Researcher: The target is a DUF7448 domain-containing protein from an unclassified Caudoviricetes virus, possibly just one domain of it: MSDLALSLLAESLIGKRVKSATTNSLTLDDGTVIELFESASDCCASAYGDWALADAVDLDAAITAVDLTSEEHEDYDSHYTTGELRIMHNQNPIALGDLYANSGNGGYYYSVLSVKVHLPTGGSIQTELISS

The starting binder is a nanobody: QVQLVESGGGLVQAGGSLRLSCAASGFLLYVWRMEWYRQAPGKEREGVAAVRAGGHGTRYADSVKGRFTISRDNAKNTVYLQMNSLKPEDTAVYYCNVGARVSPDLNRFYWGQGTQVTVSA

Predicted structure:
Amino acid sequence: MSDLALSLLAESLIGKRVKSATTNSLTLDDGTVIELFESASDCCASAYGDWALADAVDLDAAITAVDLTSEEHEDYDSHYTTGELRIMHNQNPIALGDLYANSGNGGYYYSVLSVKVHLPTGGSIQTELISS
Amino acid sequence: QVQLVESGGGLVQAGGSLRLSCAASGFLLYVWRMEWYRQAPGKEREGVAAVRAGGHGTRYADSVKGRFTISRDNAKNTVYLQMNSLKPEDTAVYYCNVGARVSPDLNRFYWGQGTQVTVSA
Repeated sequence: MSDLALSLLAESLIGKRVKSATTNSLTLDDGTVIELFESASDCCASAYGDWALADAVDLDAAITAVDLTSEEHEDYDSHYTTGELRIMHNQNPIALGDLYANSGNGGYYYSVLSVKVHLPTGGSIQTELISS
Repeated sequence: QVQLVESGGGLVQAGGSLRLSCAASGFLLYVWRMEWYRQAPGKEREGVAAVRAGGHGTRYADSVKGRFTISRDNAKNTVYLQMNSLKPEDTAVYYCNVGARVSPDLNRFYWGQGTQVTVSA
């Protein structure tokens, strides 16, 4: 994921507040919806993401930053990438996107996990987060 | 609804060892993420070690690699941090952070209250 893509994602979210989540979508108080989804896969590879929310008391804080980290793993006969998309108030996370993408059997294939931001004005922003 | 109980902190001399534990209890389906953070006075909180359900790997901060070991007991929903070869710069309040599935379509994460670790020269 490029620095520009992360900056554009962050600009779409900064100043807003997290209202609720399901495992695959995060809803902000202005109606913005942030979806984690598999945007590409090959054969038996798969990617998925799950949102997790902080305790309800922490949801009063406005978003000030968005961070992405990732790490590649090699286990026996598999290859996969894990990551976190963190929705931050200063140094405190208010929501975490838990990201996963694997390379299928024997590590030969690939998958891609992306984020899509559905704006309340009707537009959207989409970018790749991690790939295997 | 989920509560975390941290223990195992204390005062120890440099070169010594401590074992921290953090047990998650309450209304949850399972724990998918367990991590340790620390915060020294006047510093930002920093990640120390992480482990996920299903063995998606362990991670360690560079400053603790080779000295600290994270592990979990899934039956007890408990994470441990074995801290060996302790140094004065390891002095901090240590917090566990736990991600739990609390309903079929909702995850939440929770912070513990913290346990003090003090390493004297």

Where does it sit?

Modeller: Against the target's strands. In the binder's CDR3, Asn107 and Phe109 make backbone hydrogen bonds with target Leu53, while the binder's Arg33, Arg52 and Arg59 form salt bridges with target Glu84, Asp98 and Glu71, respectively. Numbering runs sequentially along each chain, not by an antibody scheme. All structures and outcomes here are computed, and none is measured. Each variant is compared with the parent, the best design so far.

Researcher: What about serine in place of the binder's Ala50, with asparagine in place of Leu106?

Modeller: Ala50, in CDR2, has no lasting target contact, and Leu106, in CDR3, grazes target Ala21 and Thr23. The pair is predicted to be harmful. The variant has no reliable pose, and such sparse contacts don't explain why.

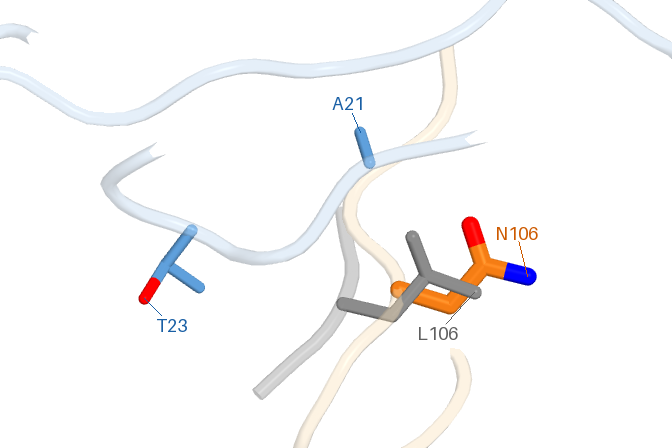
Asparagine in place of Leu106 near target Ala21 and Thr23, overlaid on the parent's pose, with the old side chain gray, the new one orange and target residues blue. In every panel, a dashed line is a polar contact in that particular model; the text goes by what most predictions agree on, which may be fewer bonds.

Researcher: Threonine in place of Asp105, and leucine in place of Phe109?

Modeller: Both are in CDR3. Asp105 makes a backbone hydrogen bond with target Thr23, and Phe109 lies against target Ala52 to Ala54 and Pro93 to Leu96. These swaps are predicted to diminish binding, and the placement becomes uncertain. Leucine may fill that largely hydrophobic patch less well, though either swap could be responsible.

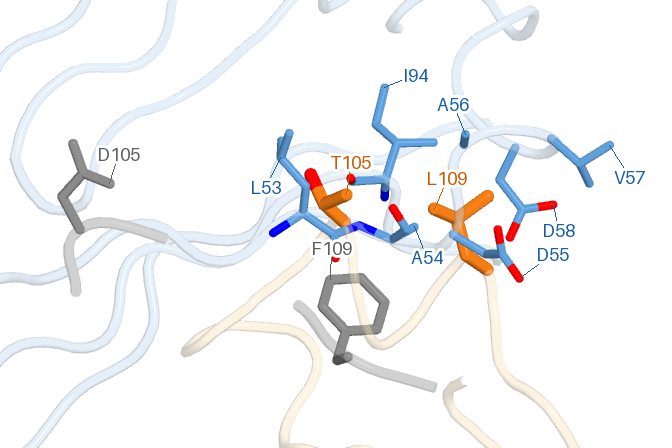
Leucine in place of Phe109 and threonine in place of Asp105, overlaid on the parent's pose, with target Leu53 to Asp58 and Ile94.

Researcher: And asparagine in place of Leu106 alone?

Modeller: That changes only the residue brushing target Ala21 and Thr23. It is predicted to be harmful, with no dependable pose, so the earlier loss doesn't require Ser50. Leucine may help support the loop in this parent.

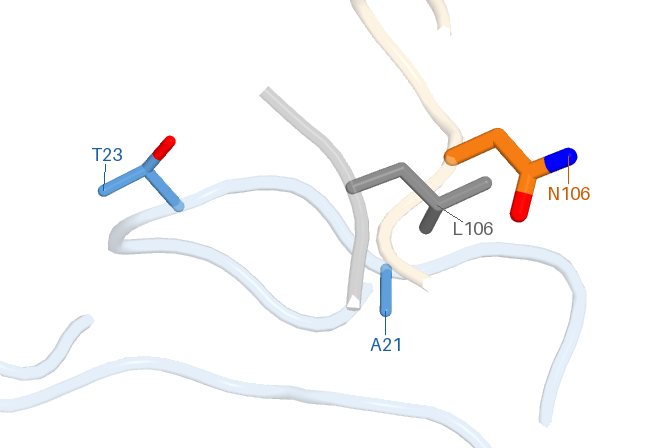
Asparagine in place of Leu106, beside target Ala21 and Thr23.

Researcher: Arginine in place of Leu106, with leucine in place of Asn107?

Modeller: Besides its backbone bond to target Leu53, Asn107 hydrogen-bonds to the backbone of target Trp51 and rests on Ala52. Leu106 makes only its light contacts. Binding is predicted to diminish, and no clear pose emerges. Leucine lacks the amide that probably bonds to Trp51, but the arginine may contribute too.

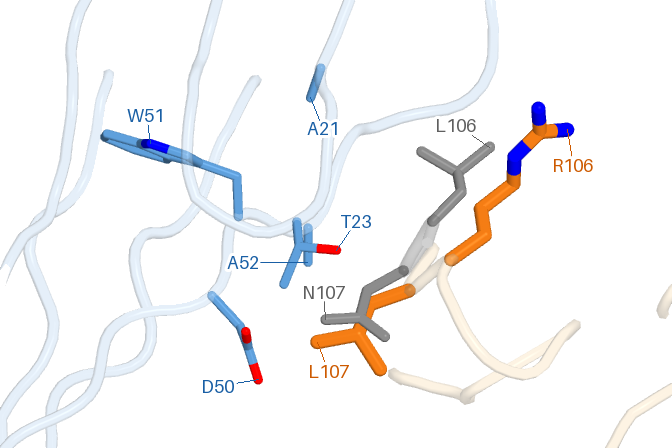
Leucine in place of Asn107 and arginine in place of Leu106, with target Ala21, Thr23 and Asp50 to Ala52.

Researcher: Valine in place of Gly55, and isoleucine in place of Asp105?

Modeller: Gly55, in CDR2, just reaches target Asp75, and Asp105 has its backbone bond to target Thr23. This combination is predicted to be harmful and leaves the pose unresolved. Both new side chains branch close to the backbone, which could restrict the turns their loops need.

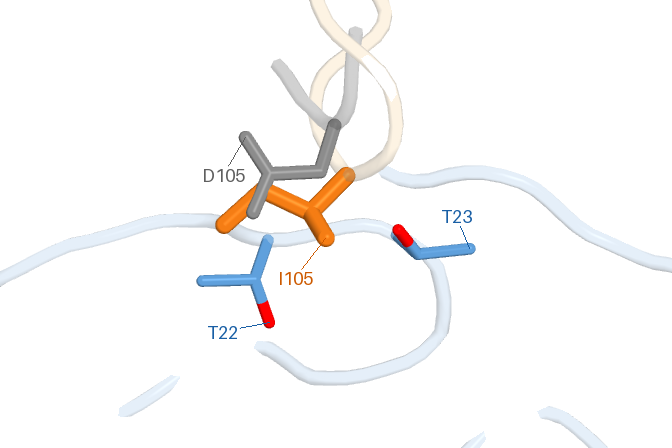
Isoleucine in place of Asp105, near target Thr22 and Thr23.

Researcher: How about tyrosine in place of Arg52, with leucine in place of Arg108?

Modeller: Arg52, in CDR2, pairs with target Asp98. Arg108, in CDR3, leans on target Leu53 and hydrogen-bonds to the backbone of Ala54. Replacing both is predicted to diminish binding, with no trustworthy placement. Tyrosine cannot make the salt bridge, and the binder gives up positive charge against an acidic target, either of which may matter.

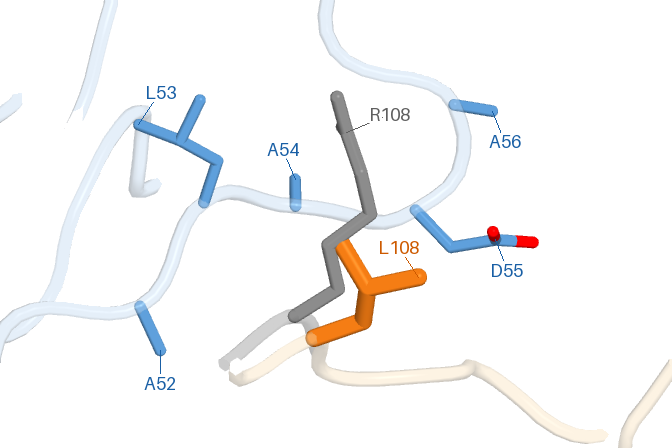
Leucine in place of Arg108, beside target Ala52 to Ala56.

Researcher: What does leucine in place of Phe109 do by itself?

Modeller: The parent's ring spans the target stretches around Leu53 and Ala95. This single swap is predicted to be harmful, and the binder finds no settled pose. Hydrophobicity alone seems insufficient, so the ring's flat shape probably counts.

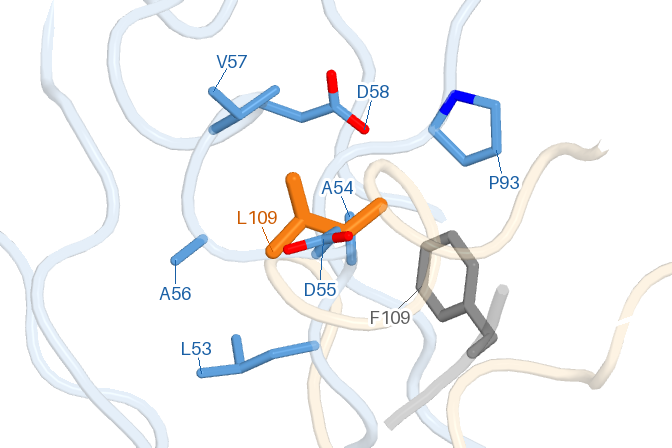
Leucine in place of Phe109, overlaid on the parent's pose, with target Leu53 to Asp58 and Pro93.

Researcher: And leucine in place of Phe109 together with lysine in place of Arg52?

Modeller: That alters both the ring on the hydrophobic patch and the partner of target Asp98. The variant is predicted to diminish binding and lacks a reliable pose. Lysine keeps the charge, but since Leu109 is unfavorable alone, this says little about position 52.

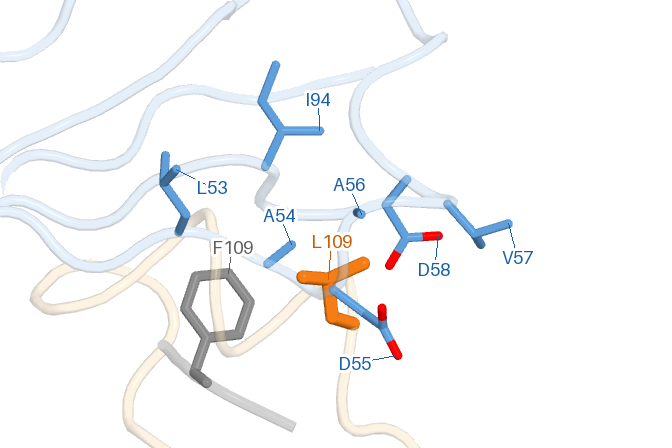
Leucine in place of Phe109, overlaid on the parent's pose, near target Leu53 to Asp58 and Ile94.

Researcher: Threonine in place of Asp105, with nothing else?

Modeller: Asp105 meets target Thr23 through its backbone. The swap is predicted to be harmful, leaving the placement in doubt. Threonine could in principle make the same bond, so aspartate may instead be shaping the loop.

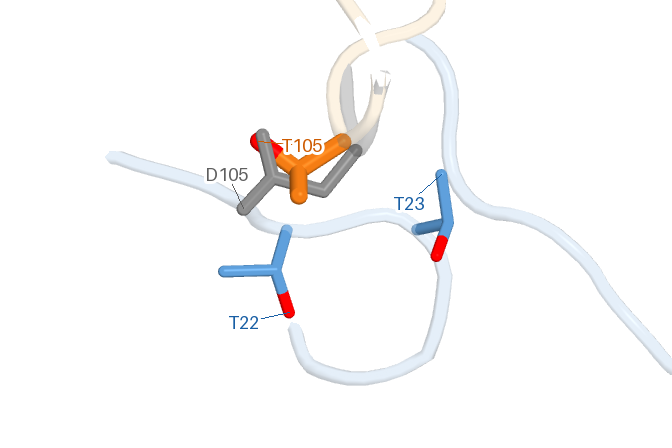
Threonine in place of Asp105, overlaid on the parent's pose, beside target Thr22 and Thr23.

Researcher: Histidine in place of Arg52, and tryptophan in place of Phe109?

Modeller: These again concern the salt bridge to target Asp98 and the patch around target Leu53. Together they are predicted to diminish binding, with no convincing pose. Histidine is mostly uncharged and tryptophan may be too bulky, but their effects can't be separated.

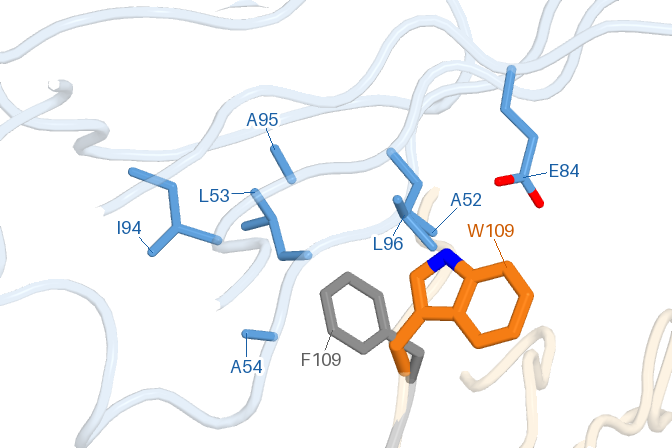
Tryptophan in place of Phe109, overlaid on the parent's pose, among target Ala52 to Ala54, Glu84 and Ile94 to Leu96.

Researcher: Lysine in place of Leu29?

Modeller: Leu29 sits in CDR1 without a steady target contact. The swap is predicted to boost binding greatly, and this variant becomes the parent. Lys29 has no steady contact either, so direct interactions don't explain the gain. An indirect effect on the loop or the overall charge is possible.

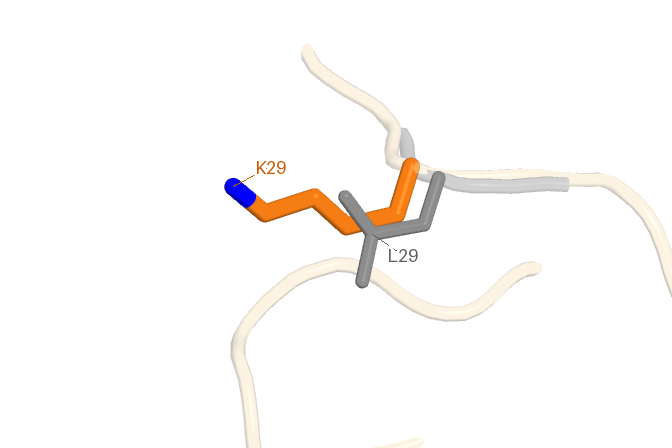
Lysine in place of Leu29, with no target residue close enough to draw.

Researcher: What about leucine back in place of Lys29, with proline in place of the binder's Ala53?

Modeller: Neither Lys29 nor Ala53, in CDR2, holds onto the target. The pair is predicted to be very harmful, and the pose becomes unreliable. It undoes the previous swap, and proline may also distort the backbone beside Arg52, but the contacts can't apportion the loss.

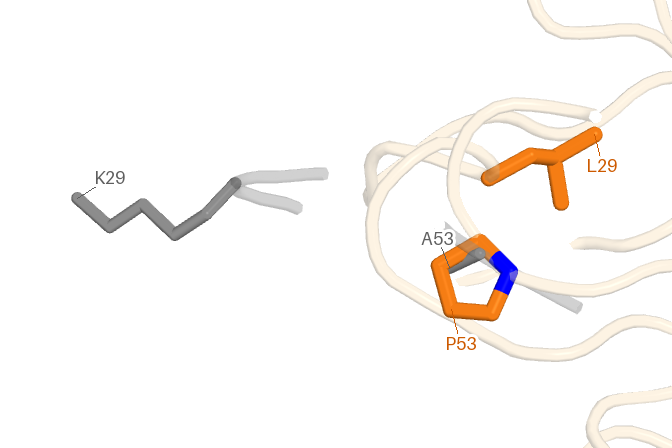
Proline in place of Ala53 and leucine in place of Lys29, overlaid on the parent's pose, with no target residue close enough to draw.

Researcher: Glycine in place of both Asp105 and Arg108?

Modeller: In this parent Asp105 rests against target Thr22, while Arg108 still engages target Leu53 and Ala54. Binding is predicted to diminish sharply, with no stable placement. The glycines remove side-chain packing and probably loosen CDR3.

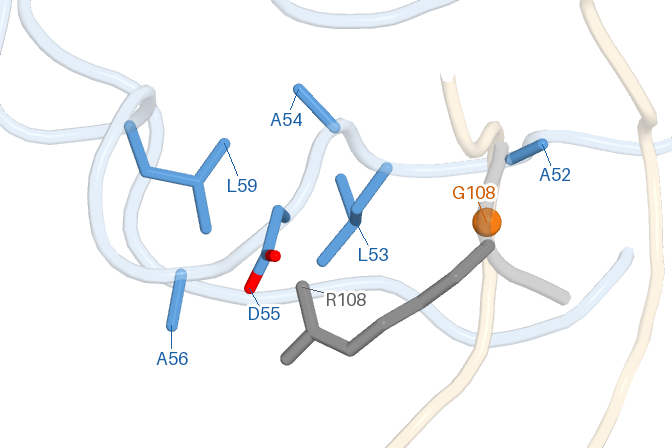
Glycine in place of Arg108, overlaid on the parent's pose, with target Ala52 to Ala56 and Leu59.

Researcher: Glutamine in place of Leu106, and glutamate in place of Tyr110?

Modeller: Leu106 now lies against target Leu53, and Tyr110, also in CDR3, against target Asp55. These swaps are predicted to be strongly harmful, and no clear pose remains. Glutamate could repel Asp55, although the glutamine may share the blame.

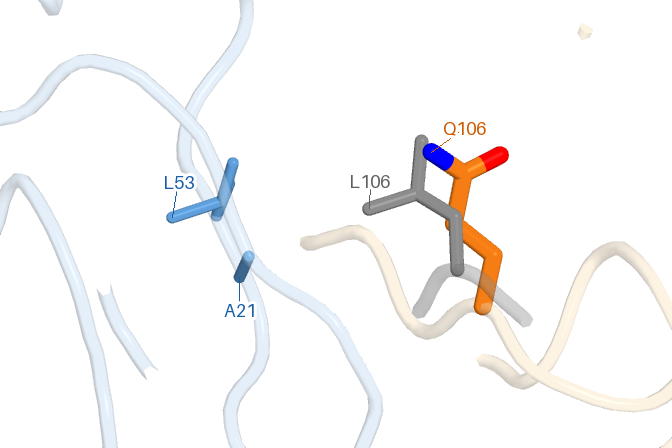
Glutamine in place of Leu106, near target Ala21 and Leu53.

Researcher: Methionine in place of Gly99, with asparagine in place of Leu106?

Modeller: Gly99, in CDR3, makes no steady target contact, and Leu106 touches target Leu53. The combination is predicted to be helpful, and both swaps pass into the new parent. Met99 settles against target Leu96 and Asp98, while Asn106 only skims target Ala21. The binder's Trp32 gains packing with target Asp50 and trades packing on Asp98 for a hydrogen bond, and Arg33 gains a salt bridge to Asp98. The binder's Arg59 stops packing against target Glu71, and Phe109 against Ile94. Methionine plausibly fills space that glycine leaves empty. Asn106 is unfavorable in the starting design, but neither swap is tested alone in this background.

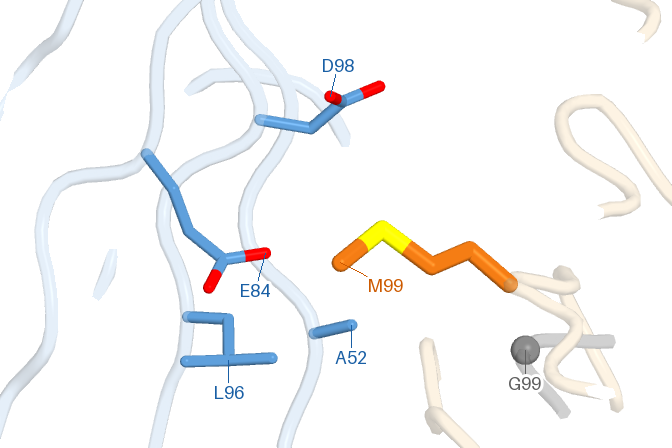
Methionine in place of Gly99, among target Ala52, Glu84, Leu96 and Asp98.

Researcher: Leucine in place of Arg101?

Modeller: Arg101, in CDR3, makes only glancing contact with target Thr23. The swap is predicted to diminish binding severely, leaving no dependable pose. That contact hardly accounts for it, so the arginine may support the loop or supply useful charge.

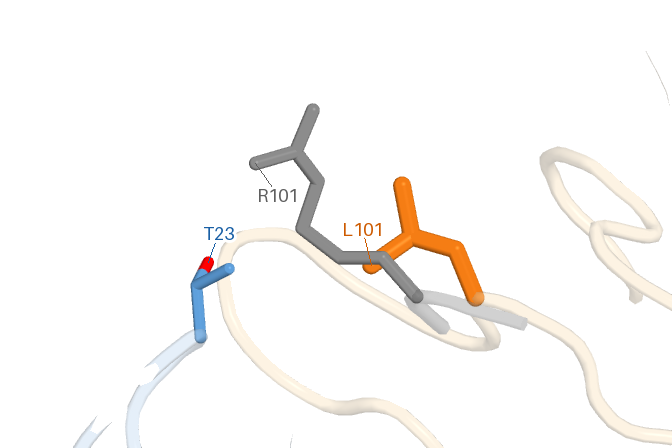
Leucine in place of Arg101, near target Thr23.

Researcher: Leucine in place of Lys29, with asparagine in place of Val51?

Modeller: Lys29 and Val51, in CDR2, both lack steady target contacts. This variant is predicted to boost binding, and it becomes the parent. Neither new residue gains a contact, and the binder's His56 loses its packing against target Tyr48, so the contacts leave the gain unexplained. Lysine at 29 is evidently dispensable in this combination.

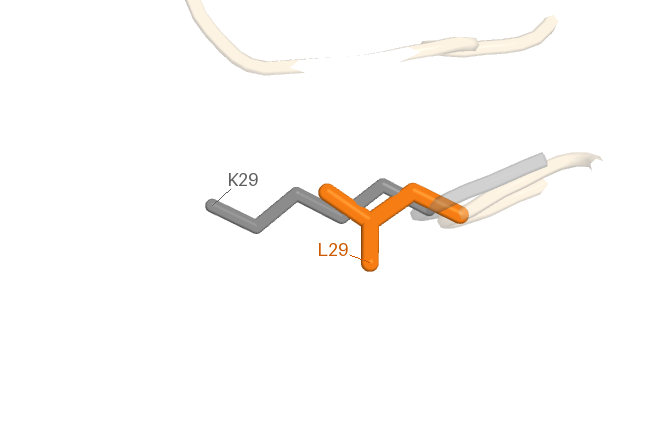
Leucine in place of Lys29, with no target residue close enough to draw.

Researcher: Serine in place of Arg52, and asparagine in place of Arg108?

Modeller: Arg52 still pairs with target Asp98, and Arg108 with target Leu53 and Ala54. Their replacement is predicted to be very harmful, with no credible pose. Shorter, neutral side chains probably can't keep those interactions, though neither arginine is ever replaced alone.

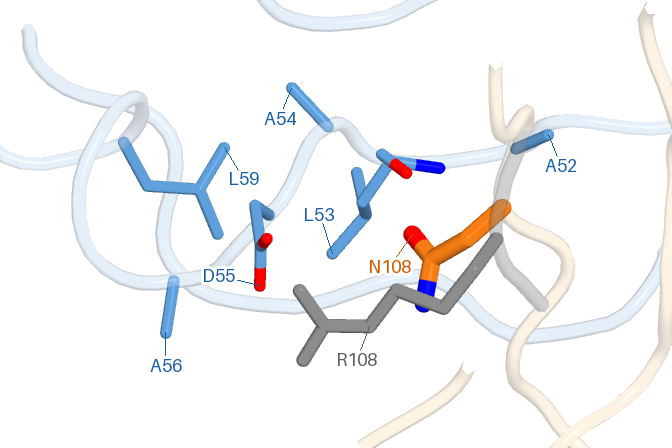
Asparagine in place of Arg108, overlaid on the parent's pose, with target Ala52 to Ala56 and Leu59.

Researcher: Which design comes out best overall?

Modeller: The one carrying Asn51, Met99 and Asn106, with leucine restored at 29. It is predicted to bind far better than the start, though its modelled interface is only moderately certain. Its sequence is: QVQLVESGGGLVQAGGSLRLSCAASGFLLYVWRMEWYRQAPGKEREGVAANRAGGHGTRYADSVKGRFTISRDNAKNTVYLQMNSLKPEDTAVYYCNVMARVSPDNNRFYWGQGTQVTVSA

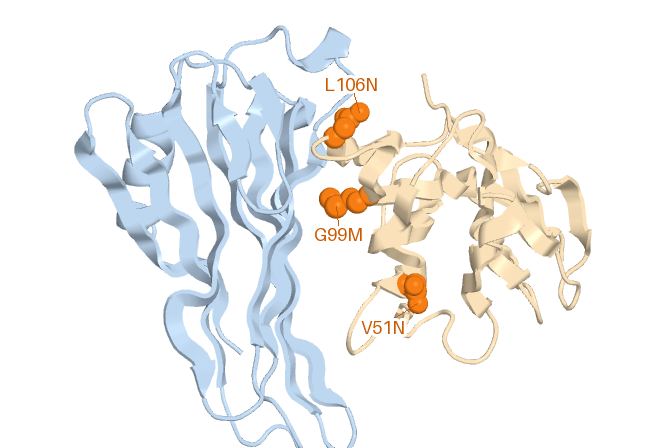
The final complex, with the target pale blue, the binder pale orange and the side chains that differ from the start as orange spheres.

Researcher: So what does this target want from a binder?

Modeller: The predictions favor a CDR3 whose backbone pairs with target Leu53, with phenylalanine at 109 covering the patch from Ala52 to Ala54 and Pro93 to Leu96. Beside it, the binder's Asn107 and Arg108 hydrogen-bond to the backbone of target Trp51 and Ala54. The favored design adds a long, nonpolar methionine at 99 against target Ala52, Leu96 and Asp98.

Around that core, the predictions favor positive partners for the target's acids: the binder's Arg33 for Glu84 and Asp98, and Arg52 for Asp98, which Trp32 also hydrogen-bonds. At the edge, the binder's His56 and Arg59 rest on target Tyr80.

The clearest swaps to avoid are leucine at 109 or 101 and threonine at 105, each predicted to be harmful alone. Replacing Arg52, Asn107 or Arg108 also looks unfavorable, on evidence from paired swaps only. Positions 29 and 106 appear to depend on the rest of the binder, so their swaps need judging in each new parent.